# Fitting a nanobody to a thioesterase surface

The surface this nanobody covers is a largely hydrophobic helical patch, bordered by the target's N-terminal strand and by positively charged side chains. The target is a thioesterase (YiiD_Cterm) from Calycomorphotria hydatis.

Target sequence: MGAVVTEISSESVQIEAPLKANINHRETAFGGSLNAIATLAGWALLHFRLRQEGFRGRLVIQRSQTDFHYPVEEDFIAVCHVPPEKEWAKFLAALKRRGRARVDLVSYVGPIDNPAVTLHGRFVAITLEPGSSYEVSG

Starting nanobody: QVQLVESGGGLVQPGGSLRLSCAASRSFEDVLILGWYRQAPGKERESVASHLAAVGSEYADSVKGRFTISRDNAKNTVYLQMNSLKPEDTAVYYCTTLYLDRKASSWGQGTQVTVSS

Predicted complex (target, then binder):
Amino acid sequence: MGAVVTEISSESVQIEAPLKANINHRETAFGGSLNAIATLAGWALLHFRLRQEGFRGRLVIQRSQTDFHYPVEEDFIAVCHVPPEKEWAKFLAALKRRGRARVDLVSYVGPIDNPAVTLHGRFVAITLEPGSSYEVSG
Amino acid sequence: QVQLVESGGGLVQPGGSLRLSCAASRSFEDVLILGWYRQAPGKERESVASHLAAVGSEYADSVKGRFTISRDNAKNTVYLQMNSLKPEDTAVYYCTTLYLDRKASSWGQGTQVTVSS
């Protein structure tokens, strides 16, 4: 895929990928690559934020829905912004109380005002017991 | 700075198998992408296999069903199991990682795989 992280902060994650490594027979980006990079942006944001909270555990995607609005014909950027602070606070409170919580994130590819791809992802965080190894699903 | 050391390359006959290893100097806890690339003489470097956080494993069409990426988090090691090798698989194979807090992927030095009669 050739992806690189171009921004990582508490507010957003931005990941770039080259068209060349992700091109289909019509010289546009594969839908699979677009879906993958948008999912990865959401995971990266959530993982980054949870590390700042001292979280140790598993982070998996439970459900996603991807809308492809128009073809991607150039190098592309996936962005995920933090959810509203109220939703974030509810997520953290549930995670602390039950050891498991869900949060919905929205990632997009292309300009924020006219994205080529929109992904709605439901992520689940699960606290591991102290001393457990961290694992990434796959 | 992440150091990556590939091993397990060599000379093998067509139809044979090899297992490549890549030892990382850093835990995979914050890794976004683990990958294997290859470069044959006179060709551009191409992706062979990748593992992406939350997404899973992806393969080039030319290696699907023959190659398998895997990882051992306790050893900070990523593997490429290569079965049913063909002369077209002859290349230098590179391990790559992209960590959450890094702007760019890290790359190993490469290991040579030669498939020849």

Numbering runs sequentially along each chain, without an antibody scheme. All replacements are in the binder, and each design is compared with the baseline, the best design so far. Structures and binding effects alike are computed, not measured, and may be mistaken.

## The helical patch and its charged rim

What happens on changing glutamate 29 to asparagine and leucine 100 to phenylalanine? This design is expected to be a much weaker binder, and it has no reliable placement on the target. Asparagine cannot keep glutamate's salt bridges to target Arg51 and Arg56, while phenylalanine may crowd leucine's place among target Ile8, Ala44, His47 and Phe48.

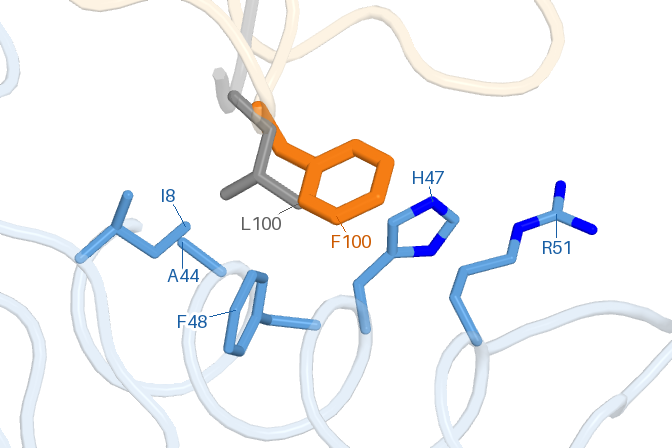
Leucine 100 (gray) to phenylalanine (orange), with target Ile8, Ala44, His47 and Phe48 in blue. The close-ups each come from a single predicted structure, whose polar contacts are dashed; the text counts only contacts that most of the models share.

How about leucine 32 to glutamine, alanine 53 to leucine, alanine 54 to tyrosine and serine 57 to tyrosine? Much weaker binding is expected, with the new contacts uncertain. In the baseline, binder Leu32 and both alanines lie against target Trp43, so added polarity and bulk may spoil a close hydrophobic fit.

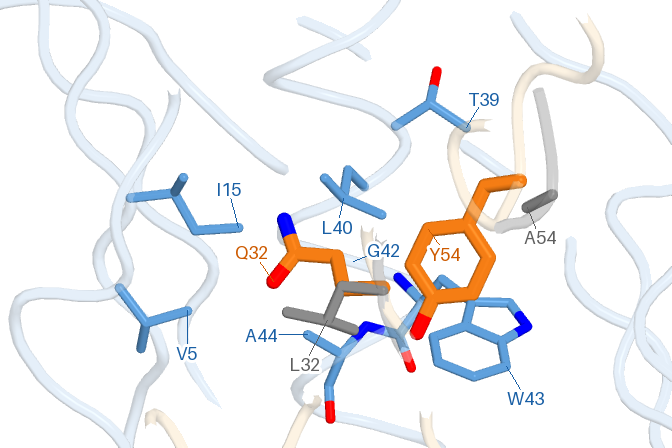
Alanine 54 to tyrosine and leucine 32 to glutamine, overlaid on the baseline pose near target Leu40 and Trp43.

What follows from isoleucine 33 to valine with glycine 56 to arginine? The expectation is a far weaker binder, with no dependable pose. Valine shortens a CDR1 side chain that reaches target Leu40. The glycine has no lasting target contact, but may allow a CDR2 shape that arginine resists.

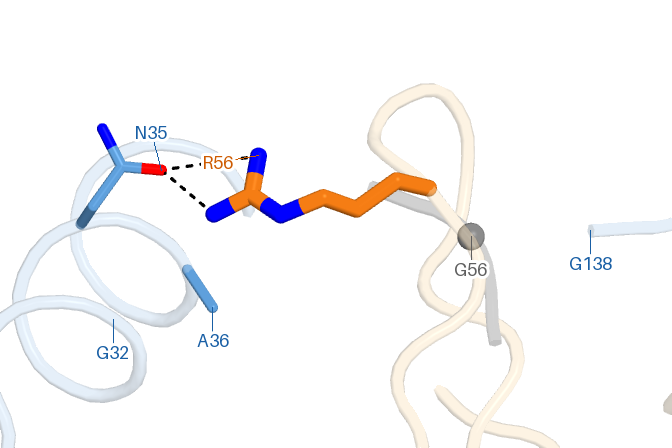
Glycine 56 to arginine, near target Gly32, Asn35 and Ala36.

What if we combine aspartate 30 to glutamate, valine 31 to phenylalanine, glutamate 58 to tyrosine and leucine 98 to isoleucine? This design is expected to be a stronger binder and becomes the baseline. Binder Tyr58 rests on target Met1 and Ala36, and binder Ile98 on target Val4 and Val5, nonpolar residues their predecessors only graze. Binder Glu30 keeps the salt bridge to target Arg51 but loses the hydrogen bond to target His47, while binder Phe31 stays peripheral.

The pose also shifts, letting the binder's framework Ser47 hydrogen-bond to the backbone of target Met1 and Gly2. Better nonpolar packing plausibly helps, though no single replacement can claim the gain.

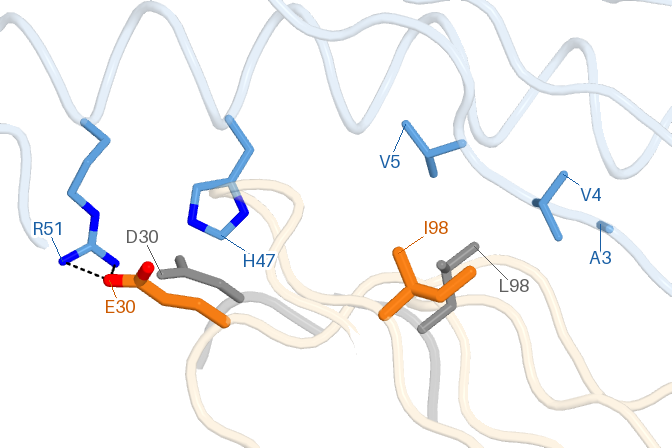
Leucine 98 to isoleucine and aspartate 30 to glutamate, with target Val4, Val5, His47 and Arg51.

## Where CDR2 and CDR3 meet helix and strand

How does the binder respond to phenylalanine 31 to valine, leucine 52 to phenylalanine, isoleucine 98 to leucine and arginine 102 to glutamate? It is expected to bind much more weakly. Binder positions 31 and 52 keep their neighbors, but Leu98 loosens against target Val4 and Val5, and binder Glu102 leaves target Glu7 and Ile8. Backbone hydrogen bonds at the target's N-terminus also rearrange, so the cause cannot be singled out.

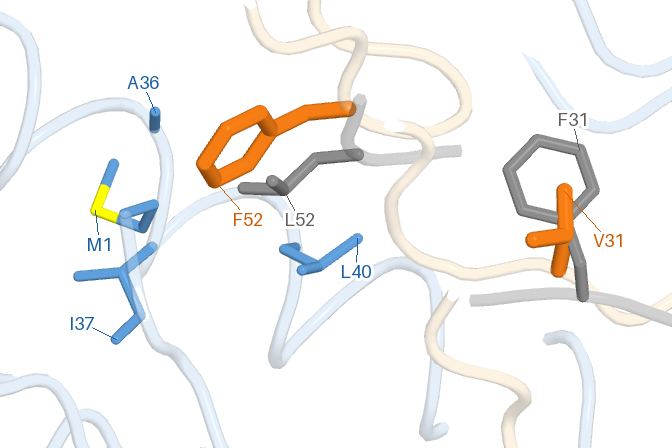
Leucine 52 to phenylalanine and phenylalanine 31 to valine, with target Met1, Ala36 and Leu40.

What do alanine 53 to proline and leucine 100 to proline do? They give what is expected to be a far weaker binder, of uncertain orientation. Proline restricts the backbone and could distort CDR2 at target Trp43, or CDR3 at target His47 and Phe48.

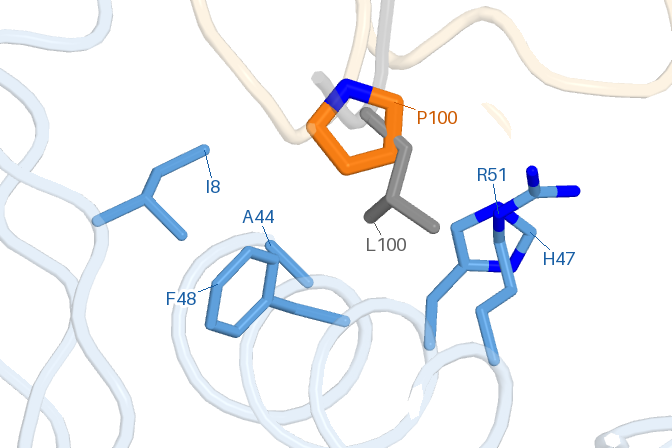
Leucine 100 to proline, beside target His47 and Phe48.

And alanine 53 to tryptophan, valine 55 to histidine, tyrosine 58 to valine and arginine 102 to leucine? Predicted binding is much weaker, and no trustworthy complex emerges. Tryptophan may be too large beside target Trp43, histidine may fit poorly against target Ala36, Thr39 and Leu40, and valine lacks tyrosine's reach toward target Met1.

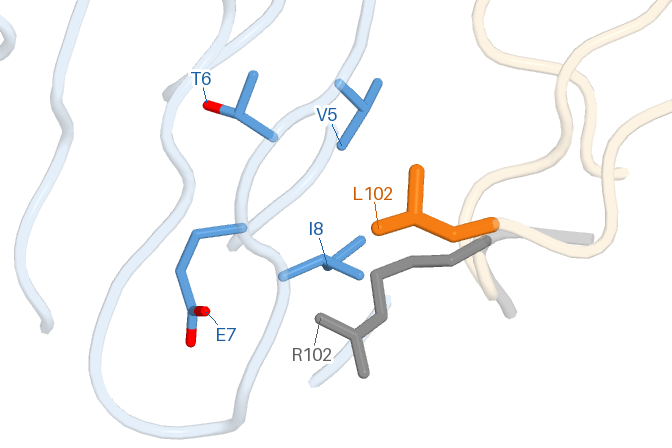
Arginine 102 to leucine, overlaid on the baseline pose near target Glu7 and Ile8.

## Around the target's Leu40, Trp43 and N-terminus

Does exchanging isomers matter, with leucine 32 to isoleucine and isoleucine 33 to leucine? It does: this design is expected to be a much weaker binder. Binder residue 32 moves from target Trp43 and Ala44 to Val5 and Leu40. Binder residue 33 loses target Leu40, and binder Ile98 loses target Val4. Since size is unchanged, the position of the branch probably matters here.

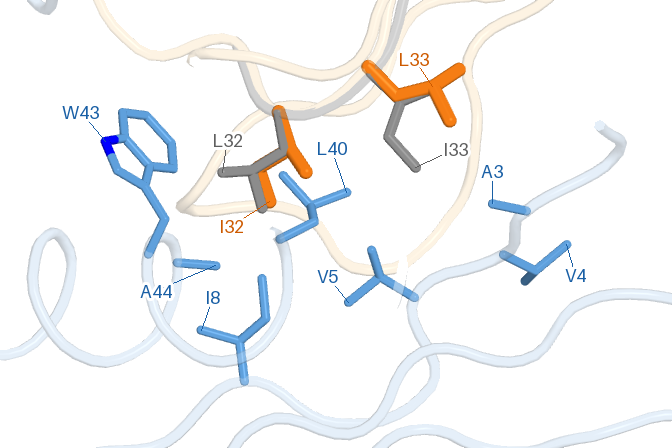
Leucine 32 to isoleucine and isoleucine 33 to leucine, with target Ala3, Val5, Leu40 and Trp43.

What comes of leucine 32 to valine and serine 50 to leucine? A far weaker binder is expected, its placement unresolved. Valine may fall short of target Trp43 and Ala44, and leucine lacks the hydroxyl that probably supplies serine's hydrogen bond to the backbone of target Met1.

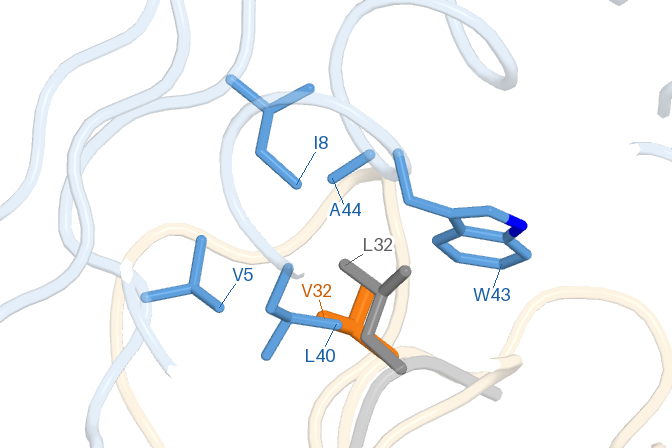
Leucine 32 to valine, near target Leu40, Trp43 and Ala44.

Where do glutamate 30 to serine, isoleucine 33 to phenylalanine, leucine 52 to phenylalanine and tyrosine 58 to phenylalanine lead? They lead to much weaker predicted binding, without a reliable pose. Serine cannot form the salt bridge to target Arg51, and the new rings at binder positions 33 and 52 may compete for room around target Leu40.

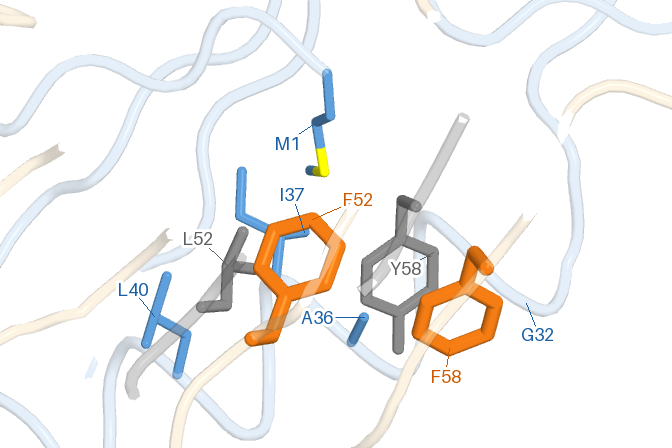
Leucine 52 to phenylalanine and tyrosine 58 to phenylalanine, with target Met1, Ala36 and Leu40.

How does tyrosine 58 to proline fare alongside arginine 102 to lysine? The pair is expected to make a much weaker binder. Proline only brushes target Met1 and gives up target Ala36, while lysine keeps target Ile8 but not the salt bridge to target Glu7. Binder Ser50, Leu52 and Ile98 also lose contacts, suggesting a wider loosening.

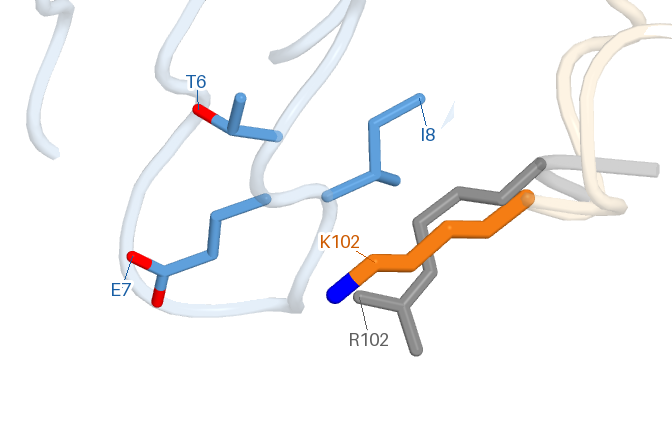
Arginine 102 to lysine, beside target Thr6, Glu7 and Ile8.

What about phenylalanine 31 to valine with alanine 53 to arginine? Binding is expected to be far weaker, and the geometry is uncertain. Either residue at binder position 31 merely skims target Trp43 in earlier designs, so the likelier trouble is a long, charged arginine where alanine meets that ring.

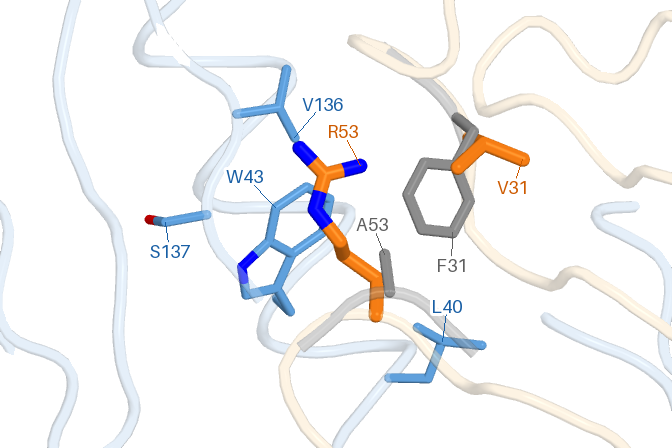
Alanine 53 to arginine and phenylalanine 31 to valine, with target Trp43 and Val136.

What results from phenylalanine 31 to tyrosine, isoleucine 33 to serine, valine 55 to glycine and leucine 100 to tyrosine? This design is expected to be a much weaker binder and cannot be placed with confidence. Serine and glycine remove nonpolar surface that covers target Leu40, and tyrosine may be too bulky beside target His47 and Phe48.

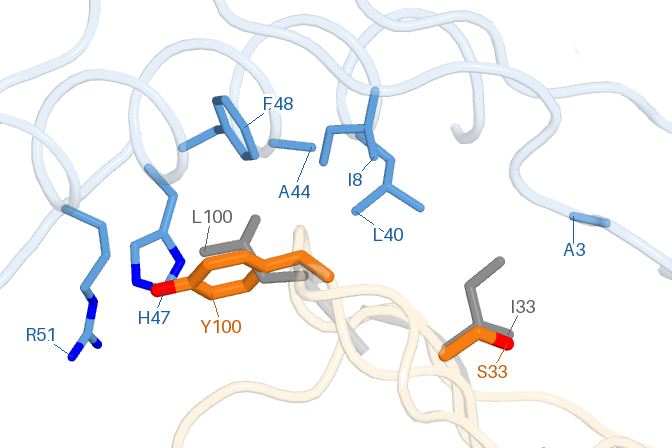
Leucine 100 to tyrosine and isoleucine 33 to serine, overlaid on the baseline pose near target Leu40, His47 and Phe48.

How do glutamate 30 to lysine, leucine 52 to glycine, alanine 53 to leucine and tyrosine 58 to threonine play out? The prediction is a far weaker binder with no settled pose. Lysine would face the like charge of target Arg51, glycine and threonine would cover less of target Met1 and Ala36, and leucine may crowd target Trp43.

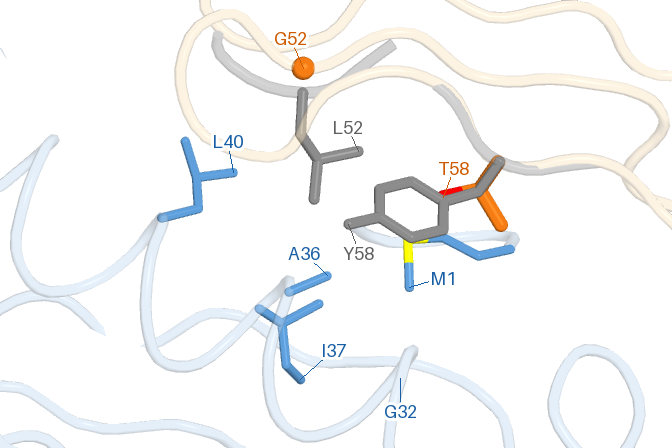
Leucine 52 to glycine and tyrosine 58 to threonine, overlaid on the baseline pose near target Met1, Ala36 and Leu40.

## CDR3 along the N-terminal strand

What is the effect of arginine 102 to glutamate with serine 105 to isoleucine? This design is expected to be a stronger binder, and both replacements carry forward. Neither new side chain holds a target contact, and the salt bridge to target Glu7 disappears. Instead, binder Lys103 now lies against target Val5 and hydrogen-bonds to the backbone of target Thr6. The benefit may therefore be indirect, through a resettled loop. It also suggests that Glu102 alone does not explain the earlier setback involving it.

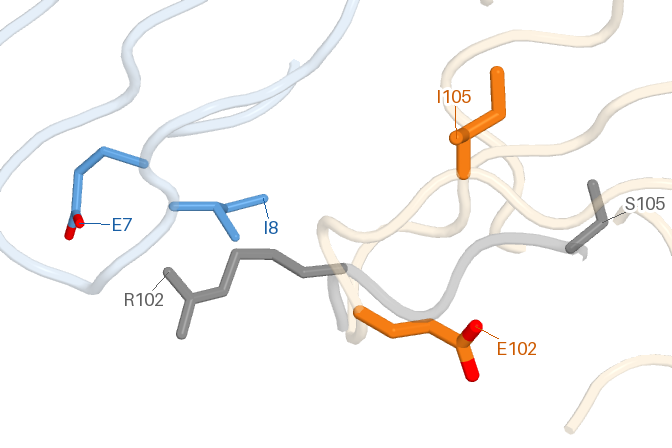
Arginine 102 to glutamate and serine 105 to isoleucine, with target Glu7 and Ile8.

What happens with glutamate 30 to aspartate and lysine 103 to isoleucine? A stronger binder is expected, and it becomes the baseline. Binder Asp30 regains the hydrogen bond to target His47 while keeping the salt bridge to target Arg51. Binder Ile103 gives up the backbone hydrogen bond but lies along the target strand from Val5 through Ile8. Either replacement, or both, could account for the gain.

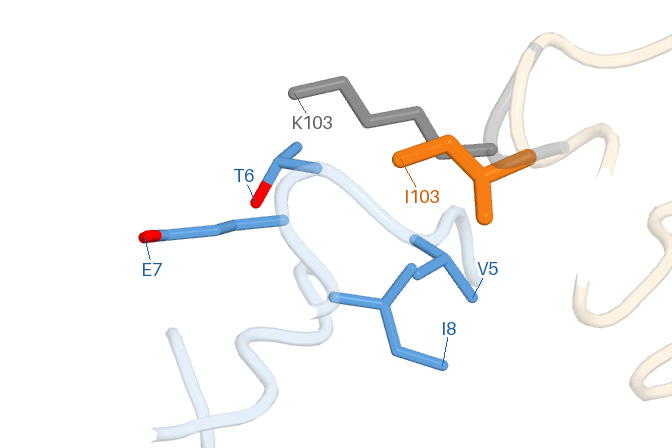
Lysine 103 to isoleucine, along target Val5, Thr6, Glu7 and Ile8.

## The helical face from target Ala36 to Phe48

How do phenylalanine 28 to leucine, histidine 51 to methionine, valine 55 to isoleucine and leucine 100 to valine compare with that baseline? Together they are expected to give a much weaker binder. Binder Val100 still meets target His47 and Phe48 but no longer reaches target Ile8 or Arg51. That shortfall is a plausible cause, since binder Ile55 keeps valine's partners. Binder positions 28 and 51 have little or no target contact, though they could affect loop shape.

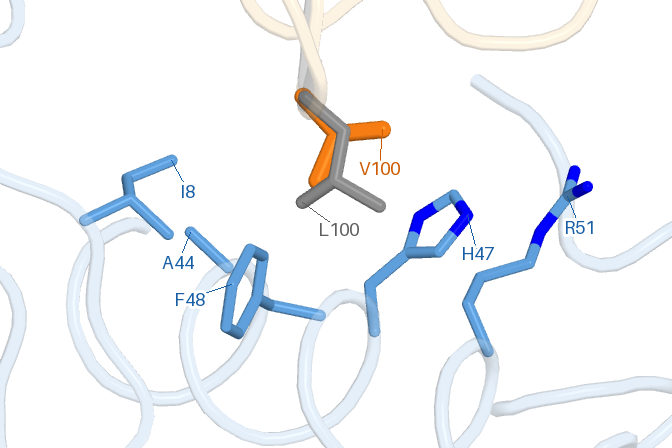
Leucine 100 to valine, among target Ile8, His47, Phe48 and Arg51.

And what of glutamate 29 to glycine, alanine 54 to tryptophan, valine 55 to methionine and leucine 100 to threonine? Far weaker binding is predicted, with no dependable arrangement of the two proteins. Glycine removes the side chain that pairs with target Arg56, tryptophan may collide with target Trp43, and threonine is short and polar for the site beside target Phe48.

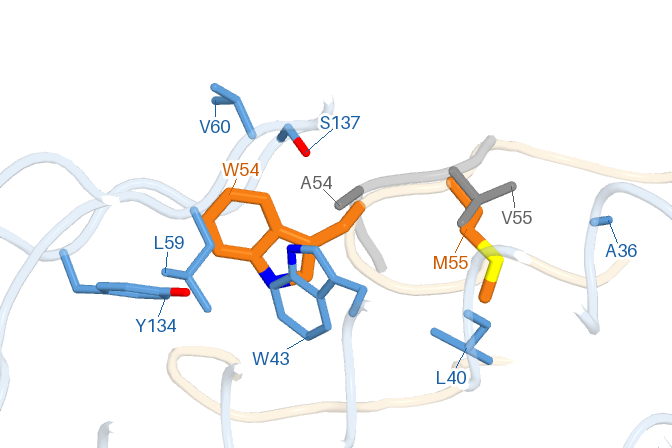
Valine 55 to methionine and alanine 54 to tryptophan, overlaid on the baseline pose near target Ala36, Leu40 and Trp43.

## The interface as a whole

The best design carries valine 31 to phenylalanine, glutamate 58 to tyrosine, leucine 98 to isoleucine, arginine 102 to glutamate, lysine 103 to isoleucine and serine 105 to isoleucine, with position 30 back at aspartate. It is expected to be a much stronger binder than the starting nanobody, and its interface is modelled with confidence.

Its sequence: QVQLVESGGGLVQPGGSLRLSCAASRSFEDFLILGWYRQAPGKERESVASHLAAVGSYYADSVKGRFTISRDNAKNTVYLQMNSLKPEDTAVYYCTTIYLDEIAISWGQGTQVTVSS

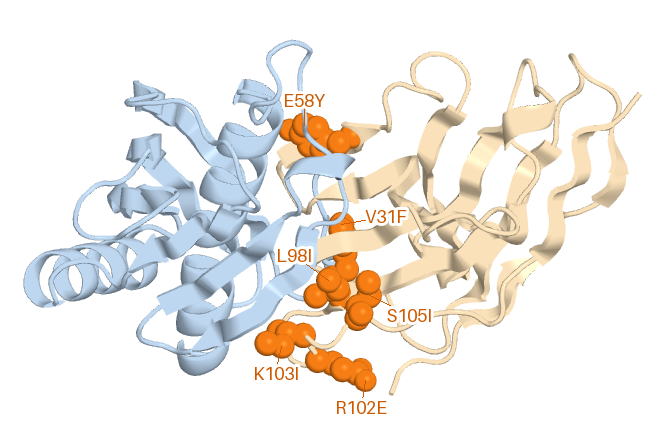
The final complex, with the target pale blue, the binder pale orange and side chains that differ from the start as orange spheres.

The predictions favor closely fitted nonpolar side chains over the helical patch: binder Leu32, Ile33, Leu52 and Val55, small alanines at 53 and 54 against target Trp43, and binder Leu100 reaching from target Phe48 to Ile8. At the rim, they favor acidic binder residues at 29 and 30, facing target Arg56 and Arg51. Along the target's N-terminal segment, they favor binder Tyr58, Ile98 and Ile103 for packing, with binder Ser47 and Ser50 hydrogen-bonding to the backbone. A salt bridge to target Glu7 appears dispensable.

Because the replacements come in groups, these preferences remain inferences. They argue against adding bulk at binder positions 53 and 54, removing the acids at 29 and 30, putting proline at loop contacts, and altering the length or branching of the side chains at 32, 33 and 100.